# Mutating a minibinder against an AlpA family phage regulatory protein

The target is an AlpA family phage regulatory protein from a Planctomycetota bacterium.

Target sequence: MTTTKELATPTRDGLRANEVAERYGISRSALYSAVARGDFPAPRKIGKCSVWLVSDLNAHFEREGS

Starting binder sequence: RAEAIRILESIYEENGVPGVPRLTRYTMRIMDEALDAMGAENASEATVERIAREAGDAVADAVKDGKSNSTIEDGIFDAVYAVLNQ

The predicted pose of the binder on its target:
């Protein structure tokens, strides 16, 4: 009945660092190194969680992929 | 590095998390990994101290919530990133 509490960060449009790293086949360190170089979108905070928004990823790659 | 260690120890003691010395060393190790990954291995002592405050708060919350080490490390990396981009 209740979905009390723990409304963590269950957005379907957001990926956590470990999920992004796994999806792109790289380590967390490599992910952040790419972010620092401007080769990958920066994360956002959603609540207390740091996530990459799928929309940010799509916007970044579509700009150069098209 | 010594002041960053004291900052982390203080945060962890205030939050009542277990294993303060180990958690502090772990946090410092992951902070160093993040700084290196982001090309900021030469960050000033003041910058590292700011990171320690941000990372320490995030780690304390995650530990109290029973989060995995992977989630804890995500939080440390995010703290380093946030401070470097202020």
């Amino acid at each position: 009945m209740t979905t009390t509490k723990e409304l963590a960060t269950p957005t379907r449009d957001g990926l956590r660092a470990n999920e992004v790293a796994e999806r792109y086949g790289i380590s967390r360190s490599a992910l952040y190194s790419a972010v620092a170089r401007g080769d990958f979108p920066a994360p956002r905070k959603i609540g207390k969680c740091s996530v990459w928004l799928v929309s940010d990823l799509n916007a970044h790659f579509e700009r150069e992929g098209s | 590095r010594a002041e960053a260690i004291r900052i982390l120890e203080s945060i962890y003691e205030e939050n009542g998390v277990p294993g303060v010395p180990r958690l502090t060393r772990y946090t410092m190790r992951i902070m160093d990994e993040a700084l290196d990954a982001m090309g900021a291995e030469n960050a000033s002592e003041a910058t590292v101290e700011r990171i320690a405050r941000e990372a320490g708060d995030a780690v304390a919350d995650a530990v109290k919530d029973g989060k995995s080490n992977s989630t804890i490390e995500d939080g440390i990396f995010d703290a380093v990133y946030a401070v470097l981009n202020q």

All structures and mutation effects described here are computed predictions, not measurements.

## 1. Ile5Thr and Ile30Asn

The takeaway for Ile5Thr with Ile30Asn is that predicted binding improves over the starting design. These binder positions, in helices 1 and 2, make no lasting contact with the target before or after. Some contacts elsewhere even disappear, including the salt bridge from Asp61 to target Lys48, so the interface does not explain the gain. This variant becomes the current lead.

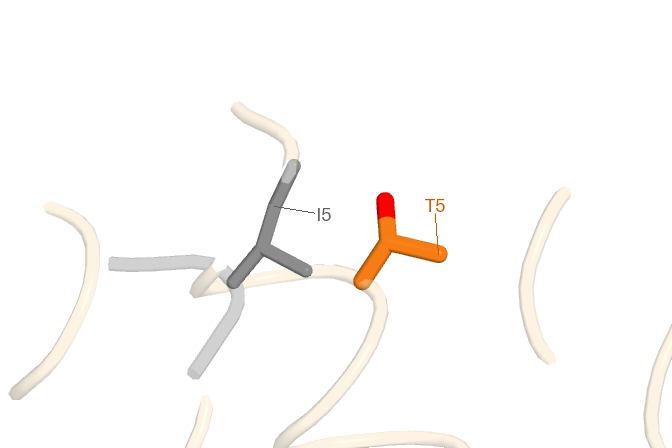
Ile5Thr is shown with the old side chain gray and the new one orange; target residues, blue in other close-ups, are too distant to appear. These views use one predicted model apiece and draw its polar contacts as dashes; some don't hold up in repeat predictions, and the text doesn't count them.

## 2. Glu33Asp, Glu54Leu and Tyr81Gln

If Glu33Asp, Glu54Leu and Tyr81Gln were made, binding would probably be severely compromised. In the current lead, Glu33 hydrogen-bonds to target Ser29, Glu54 in helix 3 grazes target Lys48, and Tyr81 in helix 4 rests against target Tyr32 and Pro43. The variant cannot be placed reliably on the target. Losing the aromatic ring is a plausible cause, though the other mutations may contribute. None is kept.

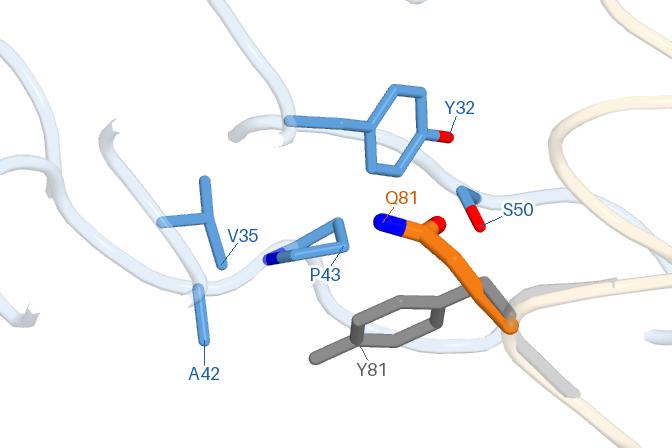
Tyr81Gln is overlaid on the earlier design's pose, beside target Tyr32, Val35 and Pro43.

## 3. Glu3Arg, Gly19Asp and Ser70Asn

Evaluated together, Glu3Arg, Gly19Asp and Ser70Asn help predicted binding. Only position 70, in helix 4, contacts the target. Serine there hydrogen-bonds to target Asn18 and Arg28; the larger asparagine keeps the bonds to Arg28 and lies against Asn18. Binder Ala37 also regains a backbone hydrogen bond to target Ser33 that was lost in variant 1. The amide may fit this polar patch better, although the new charges in helix 1 and the loop could also matter. All three mutations are carried forward.

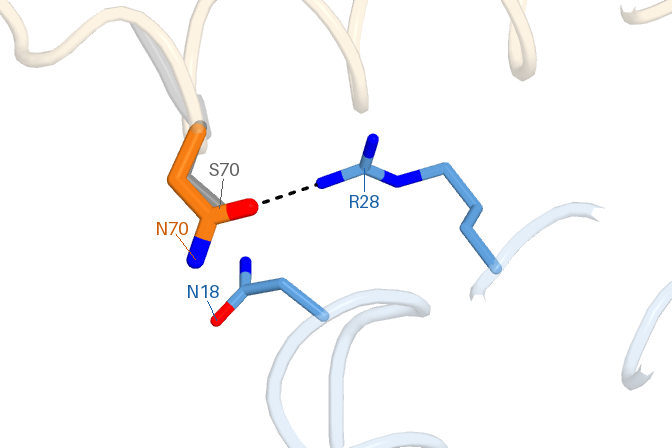
Ser70Asn is shown with target Asn18 and Arg28.

## 4. Glu33Val and Phe77Ala

For Glu33Val with Phe77Ala, the upshot is that predicted binding deteriorates sharply. Phe77, in helix 4, presses against target Arg28 and Tyr32, a surface that alanine is too small to cover. Valine at 33 cannot reproduce glutamate's hydrogen bond to target Ser29. Either loss could explain why no dependable bound arrangement emerges, and the current lead stands.

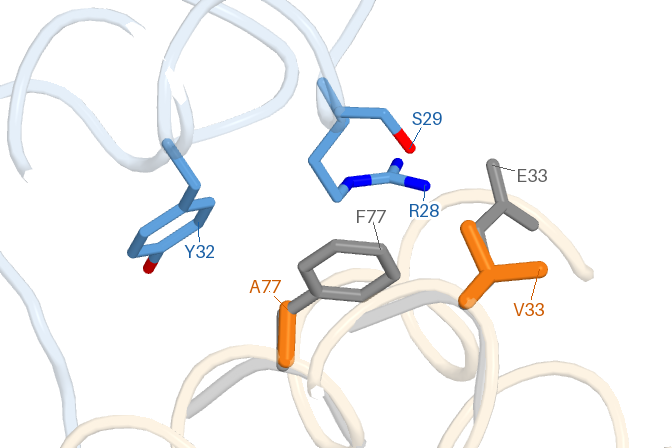
Phe77Ala and Glu33Val are overlaid on the earlier pose, near target Arg28, Ser29 and Tyr32.

## 5. Ala37Asn and Ala82Ile

With Ala37Asn and Ala82Ile, binding would probably be much weaker. Ala37, in helix 2, sits against target Ser29 and shares a backbone hydrogen bond with target Ser33, while Ala82 in helix 4 just brushes target Lys45. Both replacements add bulk, and the binder's placement becomes uncertain. Crowding at the close approach of position 37 is a reasonable guess. Both mutations are dropped.

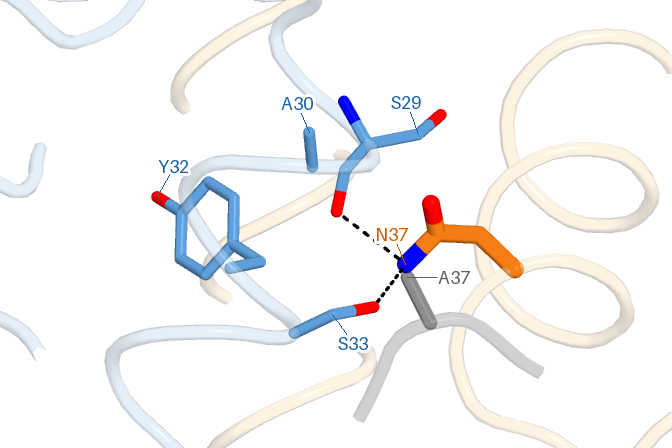
Ala37Asn is shown among target Ser29, Ala30, Tyr32 and Ser33.

## 6. Ala2Met and Asp74Glu

When modelled, Ala2Met and Asp74Glu help binding. Position 2, in helix 1, stays out of the interface. Asp74, in helix 4, hydrogen-bonds to target Asn18 and forms a salt bridge with target Arg28. Glutamate, one methylene longer, pairs instead with target Arg16 and hydrogen-bonds to the backbone of target Ala17 and Asn18. Nearby, binder Asn70 shifts its backbone hydrogen bond from target Arg28 to Asn18.

Because binder Glu73 already pairs with Arg28, the extra reach probably distributes the acids better between the two target arginines, though a contribution from Met2 cannot be excluded. Both mutations enter the current lead.

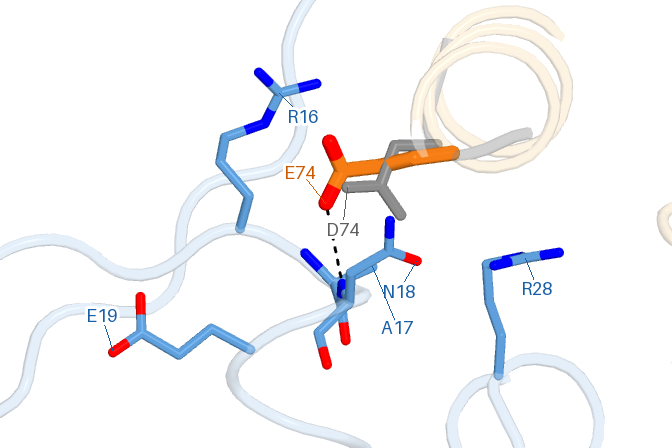
Asp74Glu is shown with target Arg16, Ala17, Asn18 and Arg28.

## 7. Glu73Gln, Phe77Thr and Ala82Gly

The verdict on Glu73Gln, Phe77Thr and Ala82Gly is that predicted binding deteriorates greatly. Helix 4 gives up the charge that pairs with target Arg28, the ring that lies on target Arg28 and Tyr32, and the methyl group now resting on target Lys45. Glycine may also loosen the helix. No convincing complex results, and the blame cannot be apportioned. The current lead is unchanged.

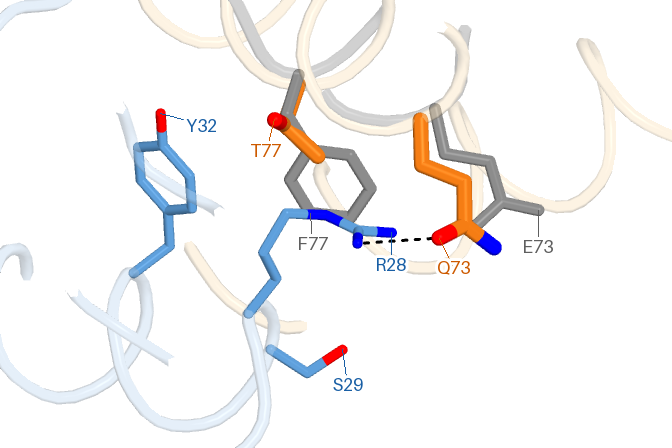
Phe77Thr and Glu73Gln are shown beside target Arg28, Ser29 and Tyr32.

## 8. Tyr12Phe, Asn70Asp and Glu74Asp

If Tyr12Phe, Asn70Asp and Glu74Asp were introduced, binding would probably be compromised. Position 12, in helix 1, has no lasting target contact either way. Both new aspartates form salt bridges with target Arg28, and binder Asp78 gains a hydrogen bond to target Ser50. However, position 74 loses its salt bridge to target Arg16 and its bond to the target's Ala17 backbone, which may outweigh those gains. The variant is set aside.

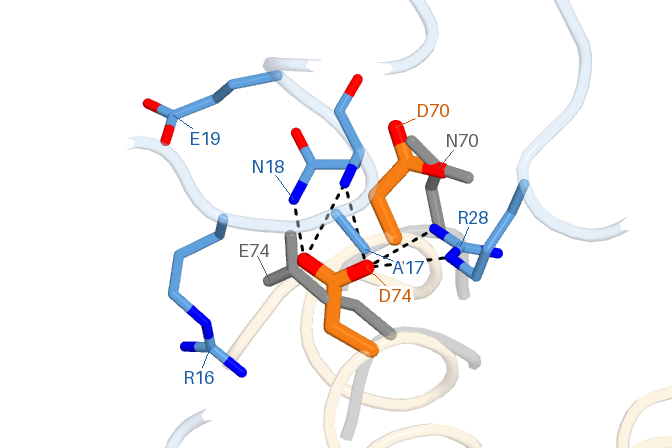
Glu74Asp and Asn70Asp are shown with target Arg16, Ala17, Asn18 and Arg28.

## 9. Thr71Ile and Glu73Phe

Assessed as a pair, Thr71Ile and Glu73Phe badly hurt predicted binding. Thr71 only skims target Asn18, whereas Glu73 forms a salt bridge with target Arg28. Two hydrophobic side chains probably suit this polar patch poorly, and the binder finds no well-defined position. Neither mutation is retained.

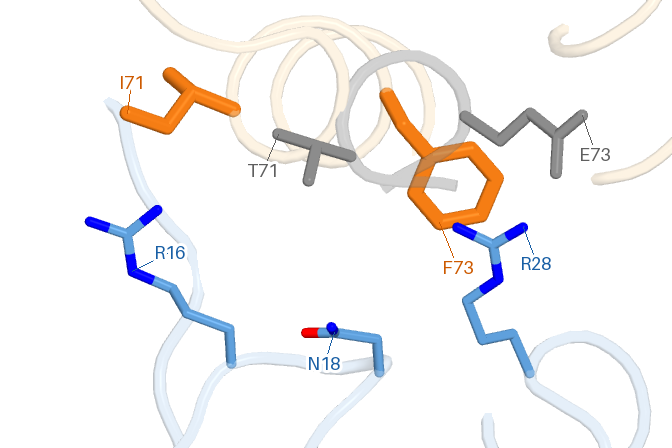
Glu73Phe and Thr71Ile are shown near target Arg16, Asn18 and Arg28.

## 10. Ala37Met, Met38Ile and Asp57Phe

The result for Ala37Met, Met38Ile and Asp57Phe is a steep fall in predicted binding. Methionine needs far more room than Ala37 occupies against target Ser29, and branched isoleucine may not follow flexible Met38 onto target Tyr32. Asp57, in helix 3, has no persistent contact to lose. A poor fit along helix 2 seems likely, but there is no reliable complex to confirm it. The current lead stays.

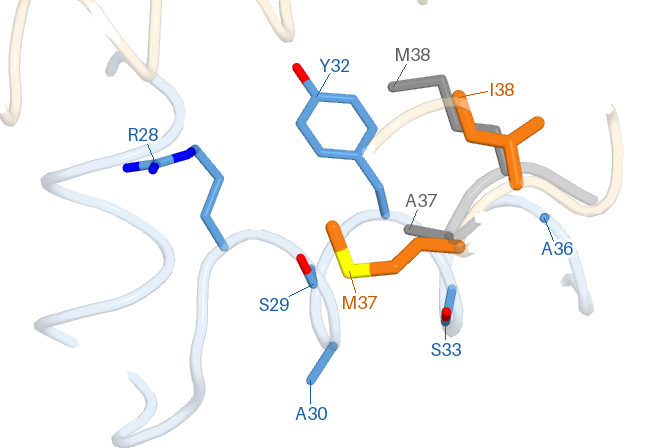
Ala37Met and Met38Ile are overlaid on the earlier pose, beside target Ser29, Tyr32 and Ser33.

## 11. Glu73Tyr and Glu74Arg

Were Glu73Tyr and Glu74Arg made, binding would probably suffer greatly. The two glutamates pair with target Arg28 and Arg16, respectively. The mutations remove both acids and bring a positive charge toward those arginines, which may be why no credible docking is found. Both are discarded.

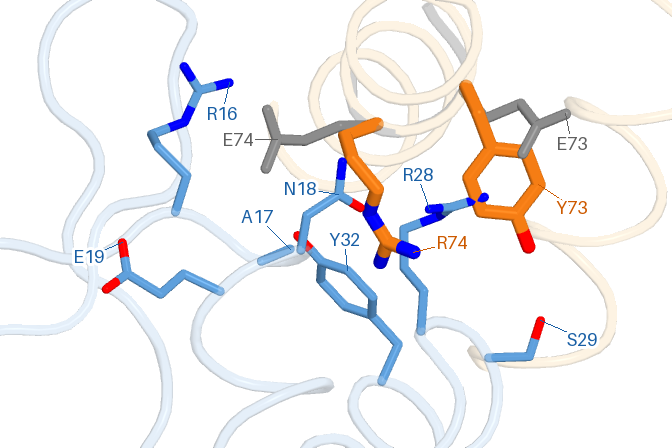
Glu74Arg and Glu73Tyr are overlaid on the earlier pose, near target Arg16, Asn18 and Arg28.

## 12. Glu54Trp and Tyr81Glu

On evaluation, Glu54Trp and Tyr81Glu severely hurt computed binding. In the current lead, Glu54 forms a salt bridge with target Lys48, which tryptophan cannot replace. Glutamate at 81 offers a charge where a ring lay against target Tyr32 and Pro43, probably a poor exchange on a largely nonpolar surface. The binding mode becomes uncertain, and the variant is dropped.

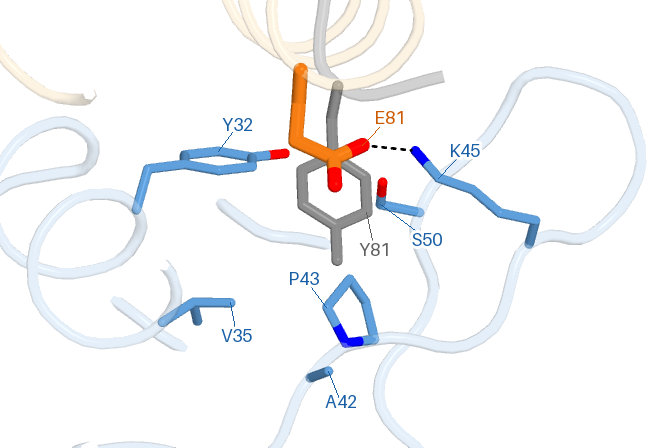
Tyr81Glu is shown with target Tyr32, Val35, Pro43 and Lys45.

## 13. Glu73Arg and Glu74Asp

The takeaway for Glu73Arg with Glu74Asp is that predicted binding deteriorates. Arg73 puts a like charge beside target Arg28 in place of a salt bridge, and the shorter Asp74 leaves target Arg16 to pair with Arg28. That pairing may cushion the repulsion, since the decline is milder than in the earlier variants at position 73. A modelled complex can thus survive without Glu73, but the current lead remains ahead.

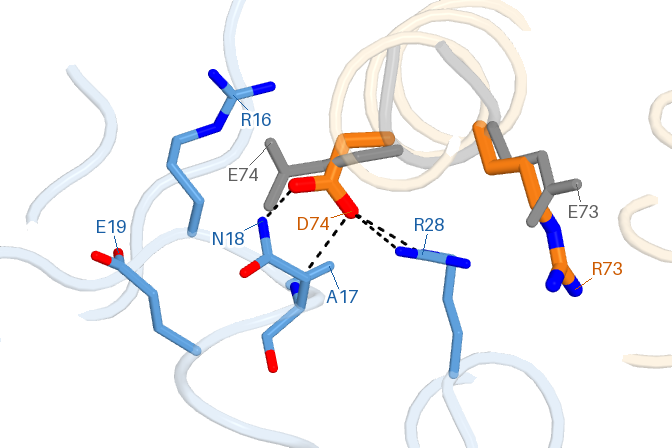
Glu74Asp and Glu73Arg are shown beside target Arg16, Ala17, Asn18 and Arg28.

## 14. Thr71Ser and Asp78Glu

If Thr71Ser and Asp78Glu were made, binding would probably be almost untouched. Serine, like threonine, makes only glancing contact with target Asn18. Further along helix 4, Glu78 preserves aspartate's salt bridge to target Arg16 and its contact with target Cys49, but loses the hydrogen bond to the target's Ser50 backbone. Side-chain length seems to matter little here when the charge is kept. With no clear gain, neither mutation is adopted.

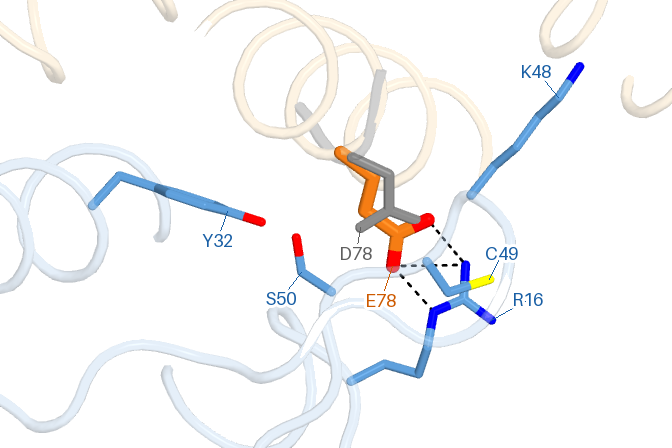
Asp78Glu is shown with target Arg16, Cys49 and Ser50.

## 15. Asn70Thr, Glu73Tyr and Glu74Tyr

Modelled together, Asn70Thr, Glu73Tyr and Glu74Tyr hurt binding heavily. The replaced residues form a network of hydrogen bonds and salt bridges with target Arg16, Ala17, Asn18 and Arg28. Bulky, neutral tyrosines and a shorter threonine are unlikely to rebuild it, and no trustworthy complex emerges. The current lead holds.

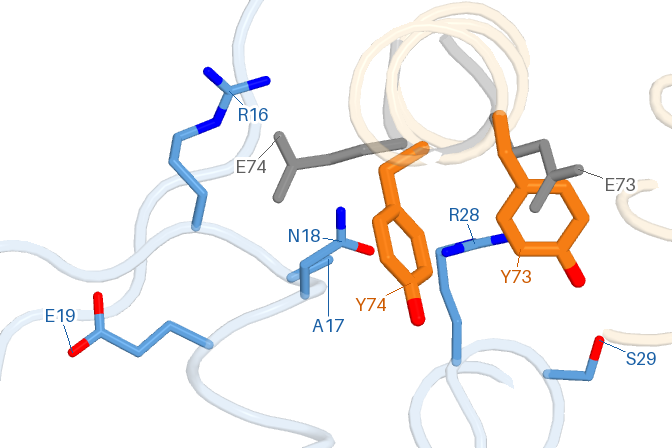
Glu74Tyr and Glu73Tyr are overlaid on the earlier pose, among target Arg16, Asn18 and Arg28.

## 16. Glu54Lys and Glu73Asp

For Glu54Lys with Glu73Asp, the conclusion is that predicted binding deteriorates sharply. Lysine reverses the charge facing target Lys48, while aspartate keeps its charge but has less reach toward target Arg28. The binder can no longer be positioned with confidence. Since variant 13 retains a complex even with arginine at 73, the reversal at 54 is a strong suspect, although it is not tested alone. Neither mutation is kept.

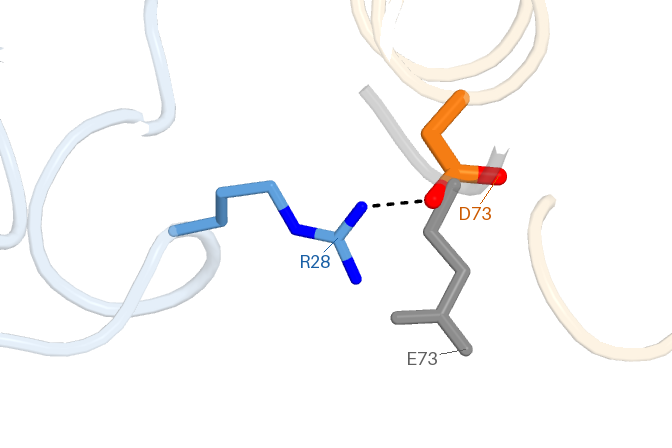
Glu73Asp is shown beside target Arg28.

## 17. Glu54Asp and Glu74Gln

With Glu54Asp and Glu74Gln, binding would probably be greatly compromised. The shorter Asp54 no longer holds target Lys48. Neutral Gln74 still touches target Arg16 and bonds to the target's Ala17 backbone, but loses the salt bridge and the bond to target Asn18. Two conservative mutations thus each break a charge pair, suggesting that both reach and charge matter. The variant is not carried forward.

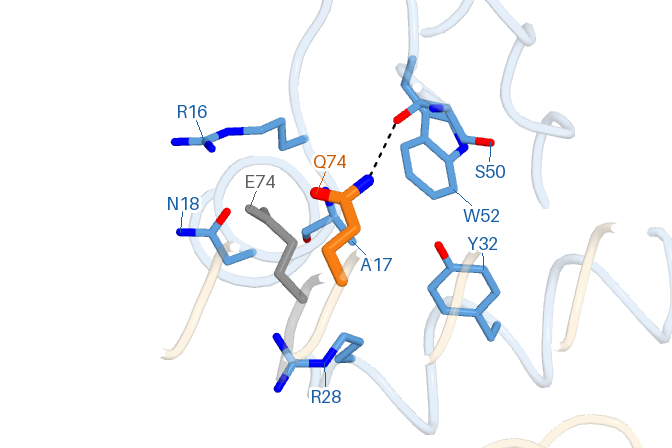
Glu74Gln is shown with target Arg16, Ala17, Asn18 and Arg28.

## 18. Met38Ile and Phe77Val

Evaluated jointly, Met38Ile and Phe77Val do major harm to predicted binding. Met38 and Phe77 converge on target Tyr32 from helices 2 and 4, with Phe77 also meeting target Arg28. The replacements remain hydrophobic, yet the bound arrangement is left in doubt. Their compact, branched shapes probably cannot cover the same surface. The current lead is retained.

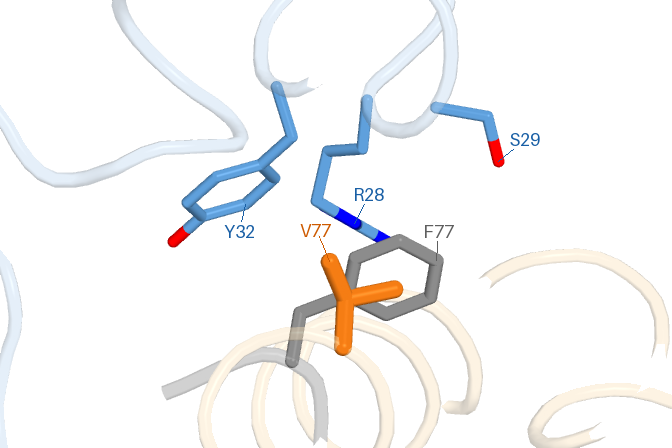
Phe77Val is shown near target Arg28, Ser29 and Tyr32.

## 19. Ala37Gln, Glu54Met and Asp78Gly

The upshot of Ala37Gln, Glu54Met and Asp78Gly is a large loss of predicted binding. Glutamine may crowd target Ser29 where alanine fits, methionine cannot form the salt bridge to target Lys48, and glycine removes the side chain that engages target Arg16, Cys49 and Ser50. Any of these could account for the lack of a reliable complex, and none is adopted.

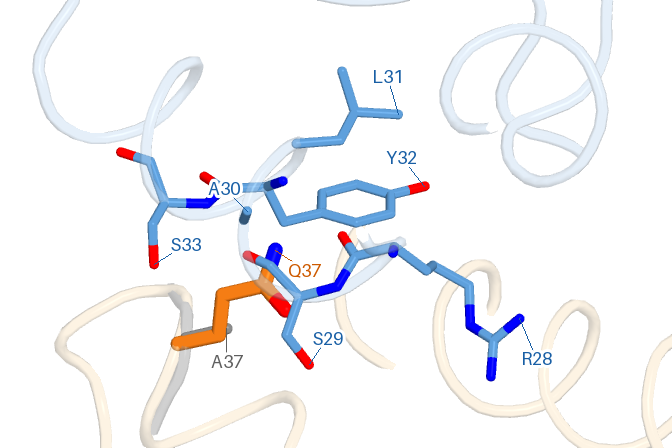
Ala37Gln is overlaid on the earlier pose, beside target Ser29, Ala30, Tyr32 and Ser33.

## What this target wants from a binder

The best design overall is variant 6, which carries Ala2Met, Glu3Arg, Ile5Thr, Gly19Asp, Ile30Asn, Ser70Asn and Asp74Glu. Its interface is modelled with confidence, and its predicted binding is far better than that of the starting design.

Final binder sequence: RMRATRILESIYEENGVPDVPRLTRYTMRNMDEALDAMGAENASEATVERIAREAGDAVADAVKDGKSNNTIEEGIFDAVYAVLNQ

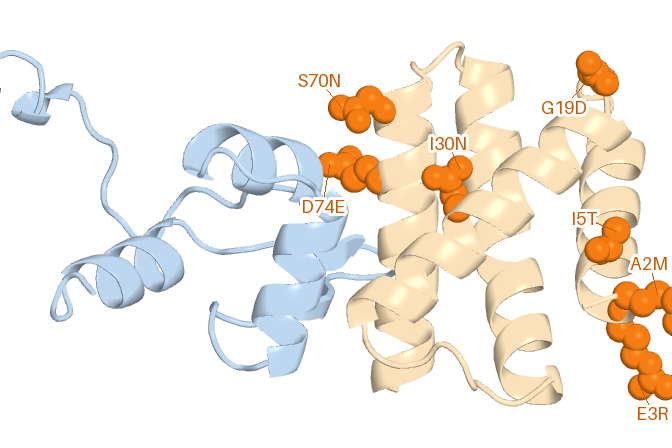
The final complex is shown with the target pale blue, the binder pale orange and the side chains that differ from the start as orange spheres.

The predictions favor a patch of hydrophobic packing bordered by acids. Binder Met38, Phe77 and Tyr81 gather around target Tyr32, with aromatic rings preferred at 77 and 81. Small alanines suit position 37, against target Ser29, and position 82, against target Lys45. Glu54 pairs with target Lys48, Glu73 with target Arg28, and Glu74 and Asp78 with target Arg16. Glutamate's reach appears useful at 54 and 74, whereas either acid seems to serve at 78. Glu33 adds a hydrogen bond to target Ser29, and Asn70 bonds to target Asn18 and Arg28.

Every variant combines mutations, so each of these preferences is an inference. Taken together, the predictions argue against enlarging binder position 37, removing the rings at 77 and 81, or placing neutral or positive side chains where acids now face the target's arginines and Lys48.